Scientist: A tyrosine on a strand of the target, a MarR family transcriptional regulator from Haloferax, offers this antibody Fv both an aromatic ring and a hydrogen bond. Numbering runs sequentially along each chain, including the heavy (HC) and light (LC).

Target: MTPEQGGHTPLSPRAKQAFEHLQPIIDEYESGMPVTDARQQLQSADQDPDAVDELLNKGYLYEVEGRVYVT

Starting design: VH: QVQLQQSGPRLVRPSQTLSLTCAISGDSIDKNFSAWSWIRQSPSRGLEWLGRTLLRLEWTNDYAVSVKSRITVNPDTSRNQFTLQLNSVTPEDTALYYCARLLREIERRGAIFDYWGQGTLVTVSS VL: QSALTQPASVSGSPGQSITISCTGTSSDVGRSGLVSWYQQHPDKAPKVLLYEATKRPSGVSSRFSGSKSGNTASLTISGLQAEDQADYHCSSFIGGGRWVFGGGTKLTVL

Colleague: That is target Tyr62, which meets LC Leu34 and LC Glu52. All structures and binding outcomes here are a model's predictions, not laboratory measurements.

Scientist: What comes of HC lysine 31 to serine with HC alanine 111 to methionine?

Colleague: Predicted binding is greatly improved, making this variant the current lead. In CDR-H3, methionine packs against target Tyr62 and Thr71, where alanine only grazes Tyr62. In CDR-H1, serine mostly relinquishes target Gly7. The added nonpolar packing may help, but neither mutation is tested alone.

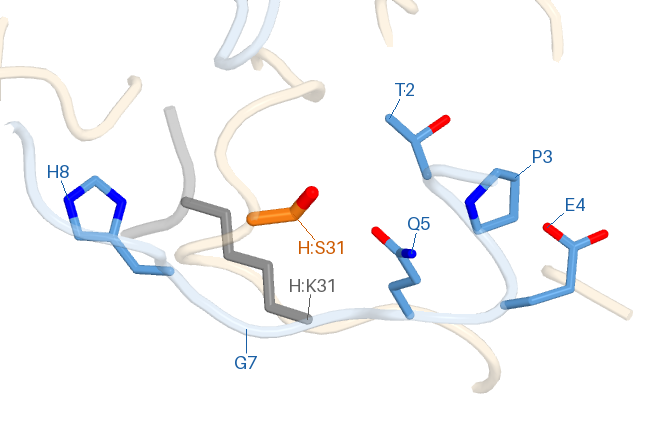
HC lysine 31 (gray) to serine (orange), near target Gly7 and His8 (blue). Only one of the repeated predictions is pictured each time, with dashes for its possible hydrogen bonds; the description keeps to bonds found in a majority of the models.

Scientist: And HC asparagine 32 to tyrosine, HC arginine 52 to histidine and LC serine 26 to histidine?

Colleague: They badly underperform the lead in silico. Tyrosine loses asparagine's hydrogen bond to the target's Thr9 backbone, and the shorter HC His52 loses arginine's to the Thr71 backbone. Either loss could matter. LC position 26 still just brushes target Glu30.

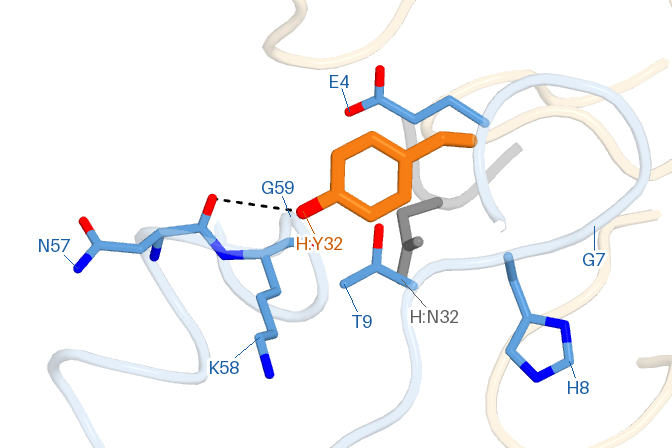
HC asparagine 32 to tyrosine, near target His8, Thr9 and Lys58.

Scientist: What if HC asparagine 32 to tyrosine accompanies HC arginine 101 to lysine and HC glutamate 107 to asparagine?

Colleague: That is expected to be a much weaker binder. Tyrosine stays in contact but forfeits hydrogen bonds to the target's Thr9 and Lys58 backbones. Neither CDR-H3 position steadily contacts the target, though indirect effects remain possible.

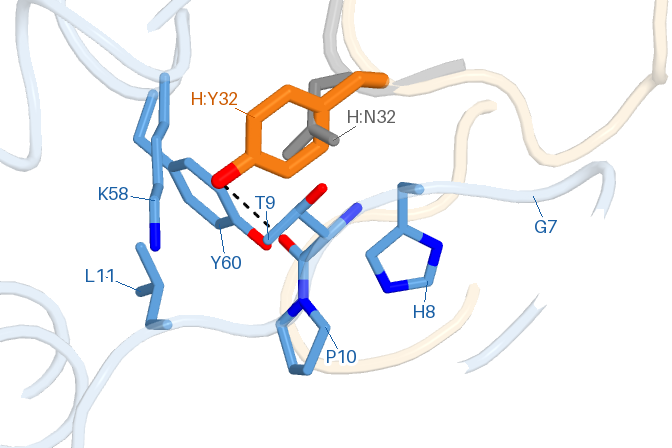
HC asparagine 32 to tyrosine, near target Thr9, Lys58 and Tyr60.

Scientist: How about HC phenylalanine 33 to tyrosine with HC leucine 55 to threonine?

Colleague: Predicted binding is reduced. Either ring rests on target Lys58 and Gly59, but the smaller threonine scarcely reaches target His8, suggesting that leucine's packing is missed.

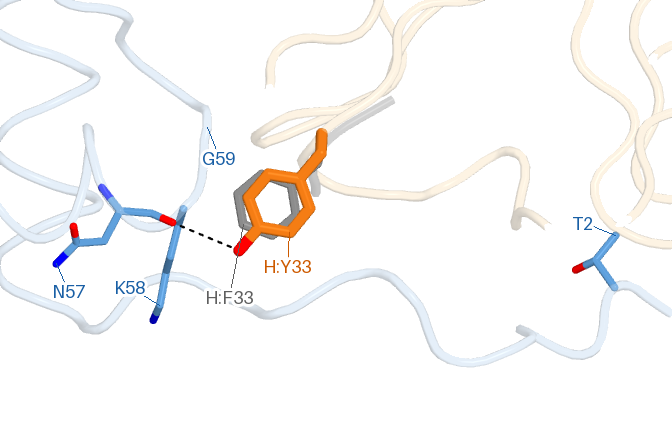
HC phenylalanine 33 to tyrosine, beside target Lys58 and Gly59.

Scientist: What does LC serine 27 to lysine do?

Colleague: Predicted binding is essentially unchanged, so serine stays. Lysine forms a salt bridge from CDR-L1 to target Glu30, while HC Asn32 loses a backbone hydrogen bond to target Gly7. These may offset each other.

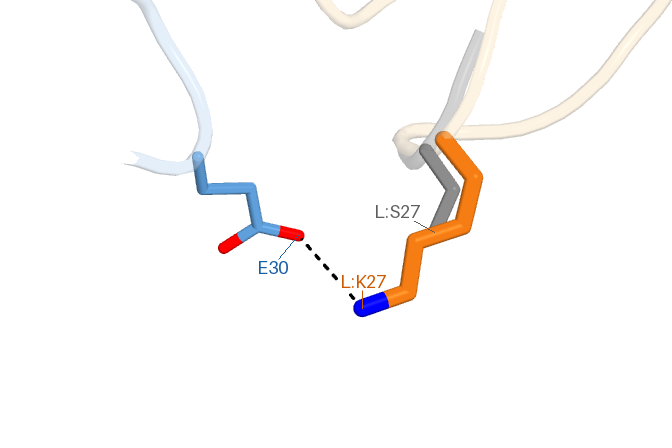
LC serine 27 to lysine, beside target Glu30.

Scientist: And HC leucine 57 to aspartate with HC leucine 103 to lysine?

Colleague: The pair is expected to reduce affinity. Leu57, in CDR-H2, lies against the target's helical Lys16, Phe19 and Glu20. Aspartate pairs with Lys16 but abandons Phe19 and puts negative charge near Glu20, probably a poor trade. HC Lys103 only skims target Glu4.

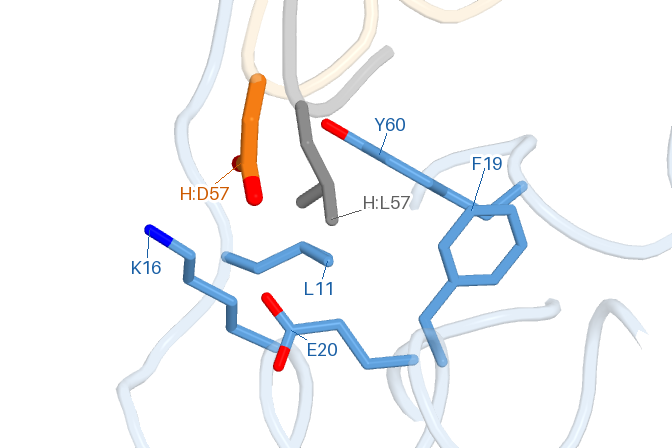
HC leucine 57 to aspartate, near target Lys16, Phe19 and Glu20.

Scientist: What about HC serine 31 to threonine with HC leucine 57 to valine?

Colleague: This variant underperforms in silico. Threonine gains a hydrogen bond to the target's Gly7 backbone, and neighbouring bonds rearrange. Valine keeps target Lys16 and Phe19 but loses Glu20, so it may be too short.

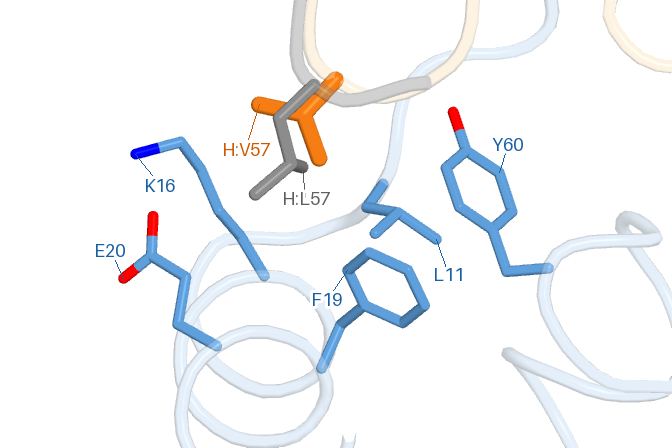
HC leucine 57 to valine, near target Lys16, Phe19 and Glu20.

Scientist: And HC leucine 55 to proline alone?

Colleague: It is inferior to the lead by the score. Like threonine, proline largely loses target His8. That supports a role for leucine's reach, although proline also constrains the CDR-H2 backbone.

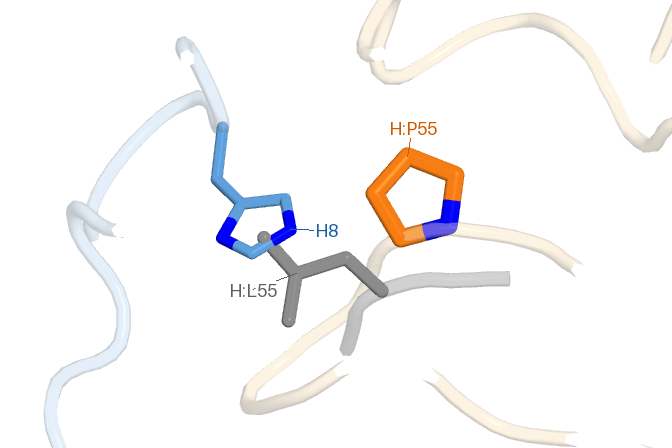
HC leucine 55 to proline, beside target His8.

Scientist: How does HC arginine 104 to histidine fare?

Colleague: It is expected to enhance affinity and joins the current lead. This CDR-H3 histidine retains packing against target Thr71 and adds a hydrogen bond to the Gly59 backbone, while HC Asn32 gains one to target His8. A compact polar ring apparently suits this spot.

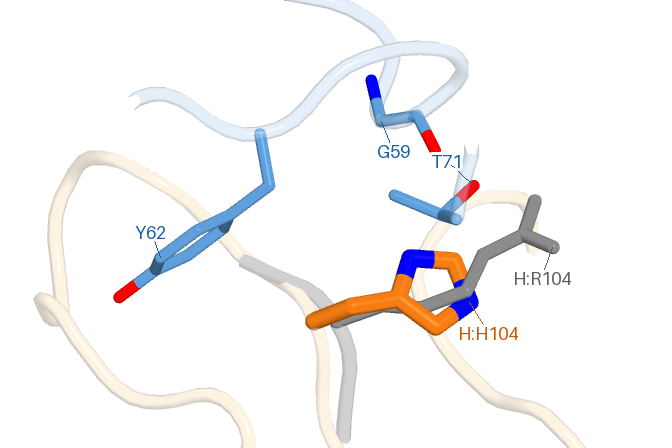
HC arginine 104 to histidine, near target Gly59, Tyr62 and Thr71.

Scientist: What about LC leucine 34 to glutamine?

Colleague: Predicted binding is sharply reduced. This CDR-L1 leucine spans Tyr62, Val64 and Tyr69 on the target's strands, whereas glutamine keeps only Tyr62. A polar amide seems poorly matched to that hydrophobic patch.

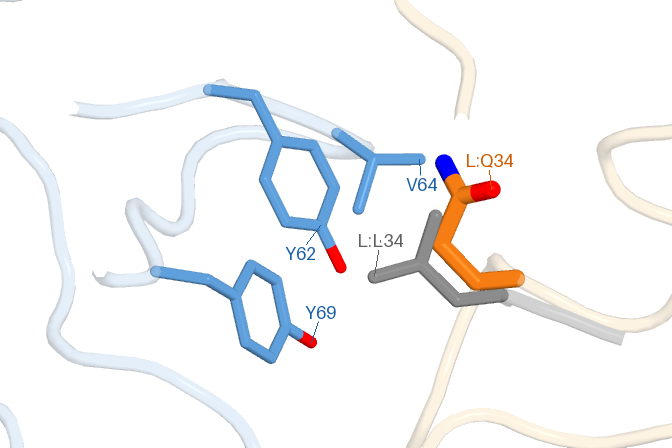
LC leucine 34 to glutamine, near target Tyr62, Val64 and Tyr69.

Scientist: And HC isoleucine 112 to serine with LC glycine 33 to alanine?

Colleague: The variant is far inferior by the score. Alanine gains contact with target Glu65, but HC Arg56 and His104 lose hydrogen bonds to target Tyr60 and Gly59. HC position 112 has no steady target contact either way, so altered loop shape is one possible cause.

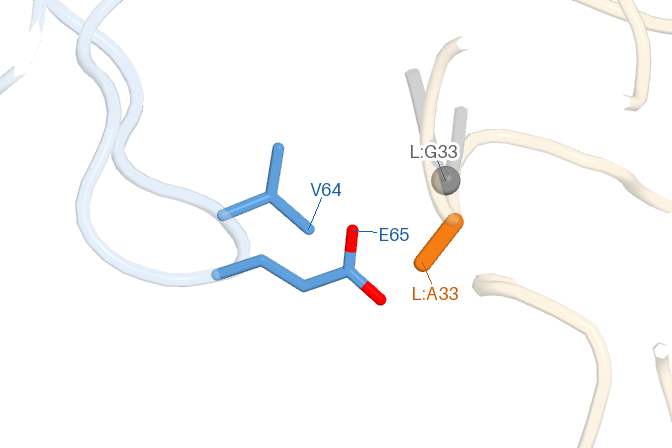
LC glycine 33 to alanine, beside target Val64 and Glu65.

Scientist: What of HC arginine 56 to histidine, HC methionine 111 to phenylalanine and LC leucine 34 to asparagine?

Colleague: Together they are expected to reduce affinity greatly. In the lead, the arginine engages target Phe19, Tyr60 and Thr71, and the other two residues meet Tyr62. The variant cannot be placed reliably, so its contacts offer no explanation.

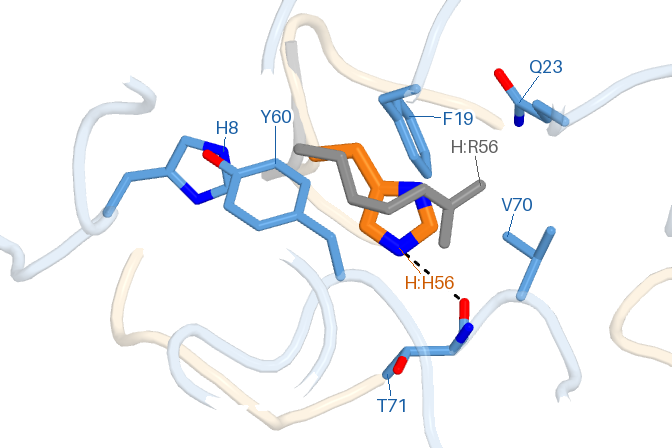
HC arginine 56 to histidine, with target Phe19, Tyr60 and Thr71.

Scientist: And HC asparagine 32 to leucine with LC glycine 97 to aspartate?

Colleague: They heavily underperform in silico, and the binding geometry is uncertain. Leucine cannot make asparagine's side-chain hydrogen bonds, and aspartate adds charge where the CDR-L3 glycine grazes target Val70 and Thr71, but either explanation is conjecture.

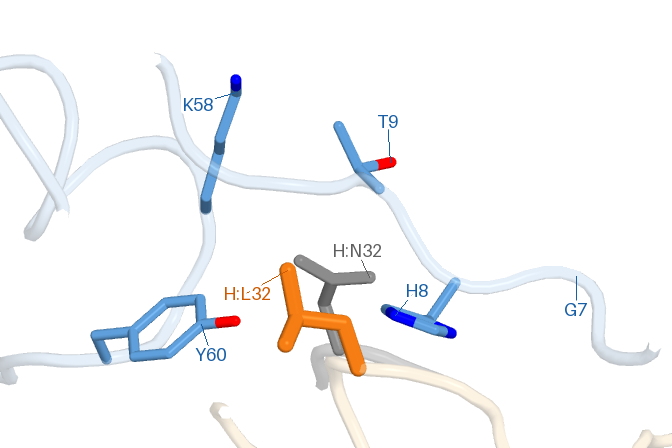
HC asparagine 32 to leucine, with target His8, Thr9 and Lys58.

Scientist: How about HC isoleucine 106 to alanine, HC arginine 109 to proline and LC valine 29 to alanine?

Colleague: This variant outperforms the current lead in silico and replaces it. HC Ala106 sheds most of isoleucine's contact with target Tyr62 and Glu63, and the other positions have no steady contact before or after. Elsewhere, LC framework Lys68 gains a salt bridge to target Glu65, while CDR-L1 trades contacts. The loops may settle differently, but no single mutation can be credited.

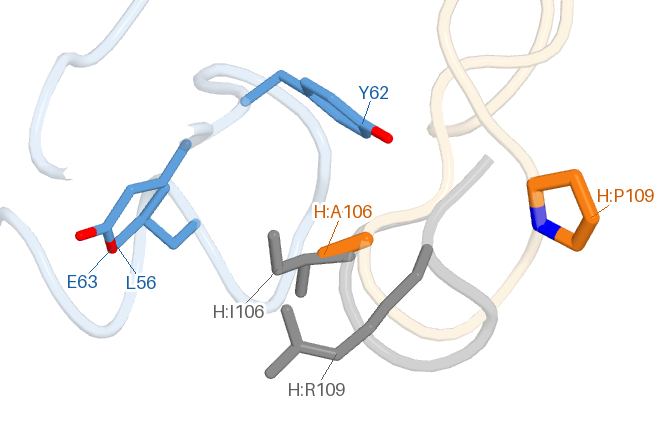
HC isoleucine 106 to alanine and arginine 109 to proline, near target Tyr62 and Glu63.

Scientist: What comes of HC glycine 110 to leucine with LC isoleucine 94 to alanine?

Colleague: A much weaker binder is expected. Glycine's backbone hydrogen bond to target Tyr62 disappears, perhaps because leucine disfavors the same CDR-H3 conformation. LC position 94 makes no steady target contact in either form.

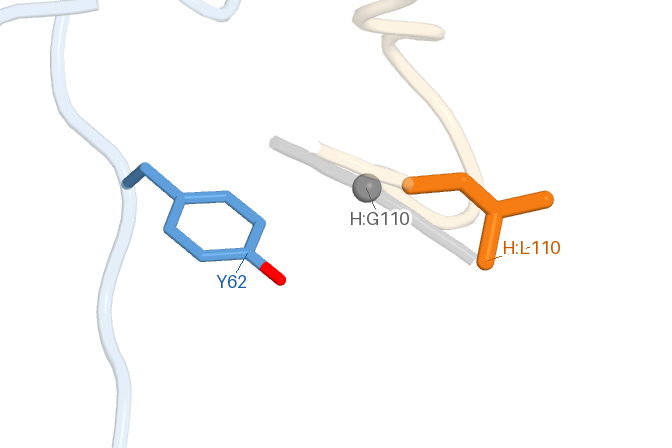
HC glycine 110 to leucine, near target Tyr62.

Scientist: And HC leucine 57 to tryptophan with LC arginine 31 to tyrosine?

Colleague: Predicted binding is reduced. Tryptophan meets the same helix residues as leucine, but neighbouring HC Arg56 loses its hydrogen bond to target Tyr60, possibly through crowding. Tyrosine removes a positive charge near target Arg67, yet loosens contact with target Ser31.

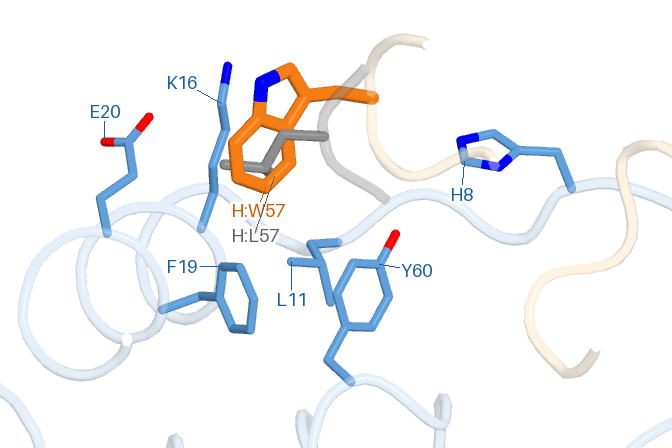
HC leucine 57 to tryptophan, near target Lys16, Phe19, Glu20 and Tyr60.

Scientist: Which design comes out best?

Colleague: The current lead, which far outperforms the start in silico. It carries HC Ser31, His104, Ala106, Pro109 and Met111, plus LC Ala29.

Final design: VH: QVQLQQSGPRLVRPSQTLSLTCAISGDSIDSNFSAWSWIRQSPSRGLEWLGRTLLRLEWTNDYAVSVKSRITVNPDTSRNQFTLQLNSVTPEDTALYYCARLLHEAERPGMIFDYWGQGTLVTVSS VL: QSALTQPASVSGSPGQSITISCTGTSSDAGRSGLVSWYQQHPDKAPKVLLYEATKRPSGVSSRFSGSKSGNTASLTISGLQAEDQADYHCSSFIGGGRWVFGGGTKLTVL

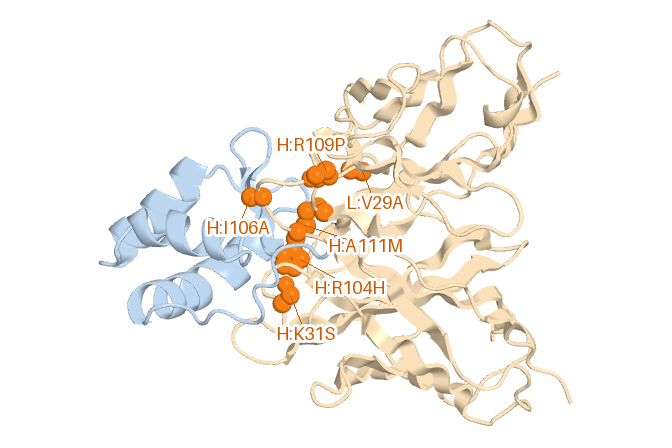
The final complex, with the target pale blue, the binder pale orange and mutated side chains as orange spheres.

Scientist: So what does this target want from a binder?

Colleague: The predictions favor hydrophobic side chains over the target's Tyr62, Val64 and Tyr69 patch, supplied by LC Leu34, LC Phe93 and HC Met111. They also favor leucines at HC 55, against target His8, and HC 57, against the helix bearing Phe19.

The target's backbone appears to want hydrogen-bonding partners: HC Asn32 for Thr9 and Lys58, HC His104 for Gly59, and HC Arg52 and Arg56 for Thr71.

The predictions discourage a polar residue at LC 34 or a shorter one at HC 55. Less certainly, because those mutations come in combinations, they argue against bulky or nonpolar residues at HC 32, negative charge or altered size at HC 57, and replacing HC Gly110. An added salt bridge alone does not guarantee better predicted binding.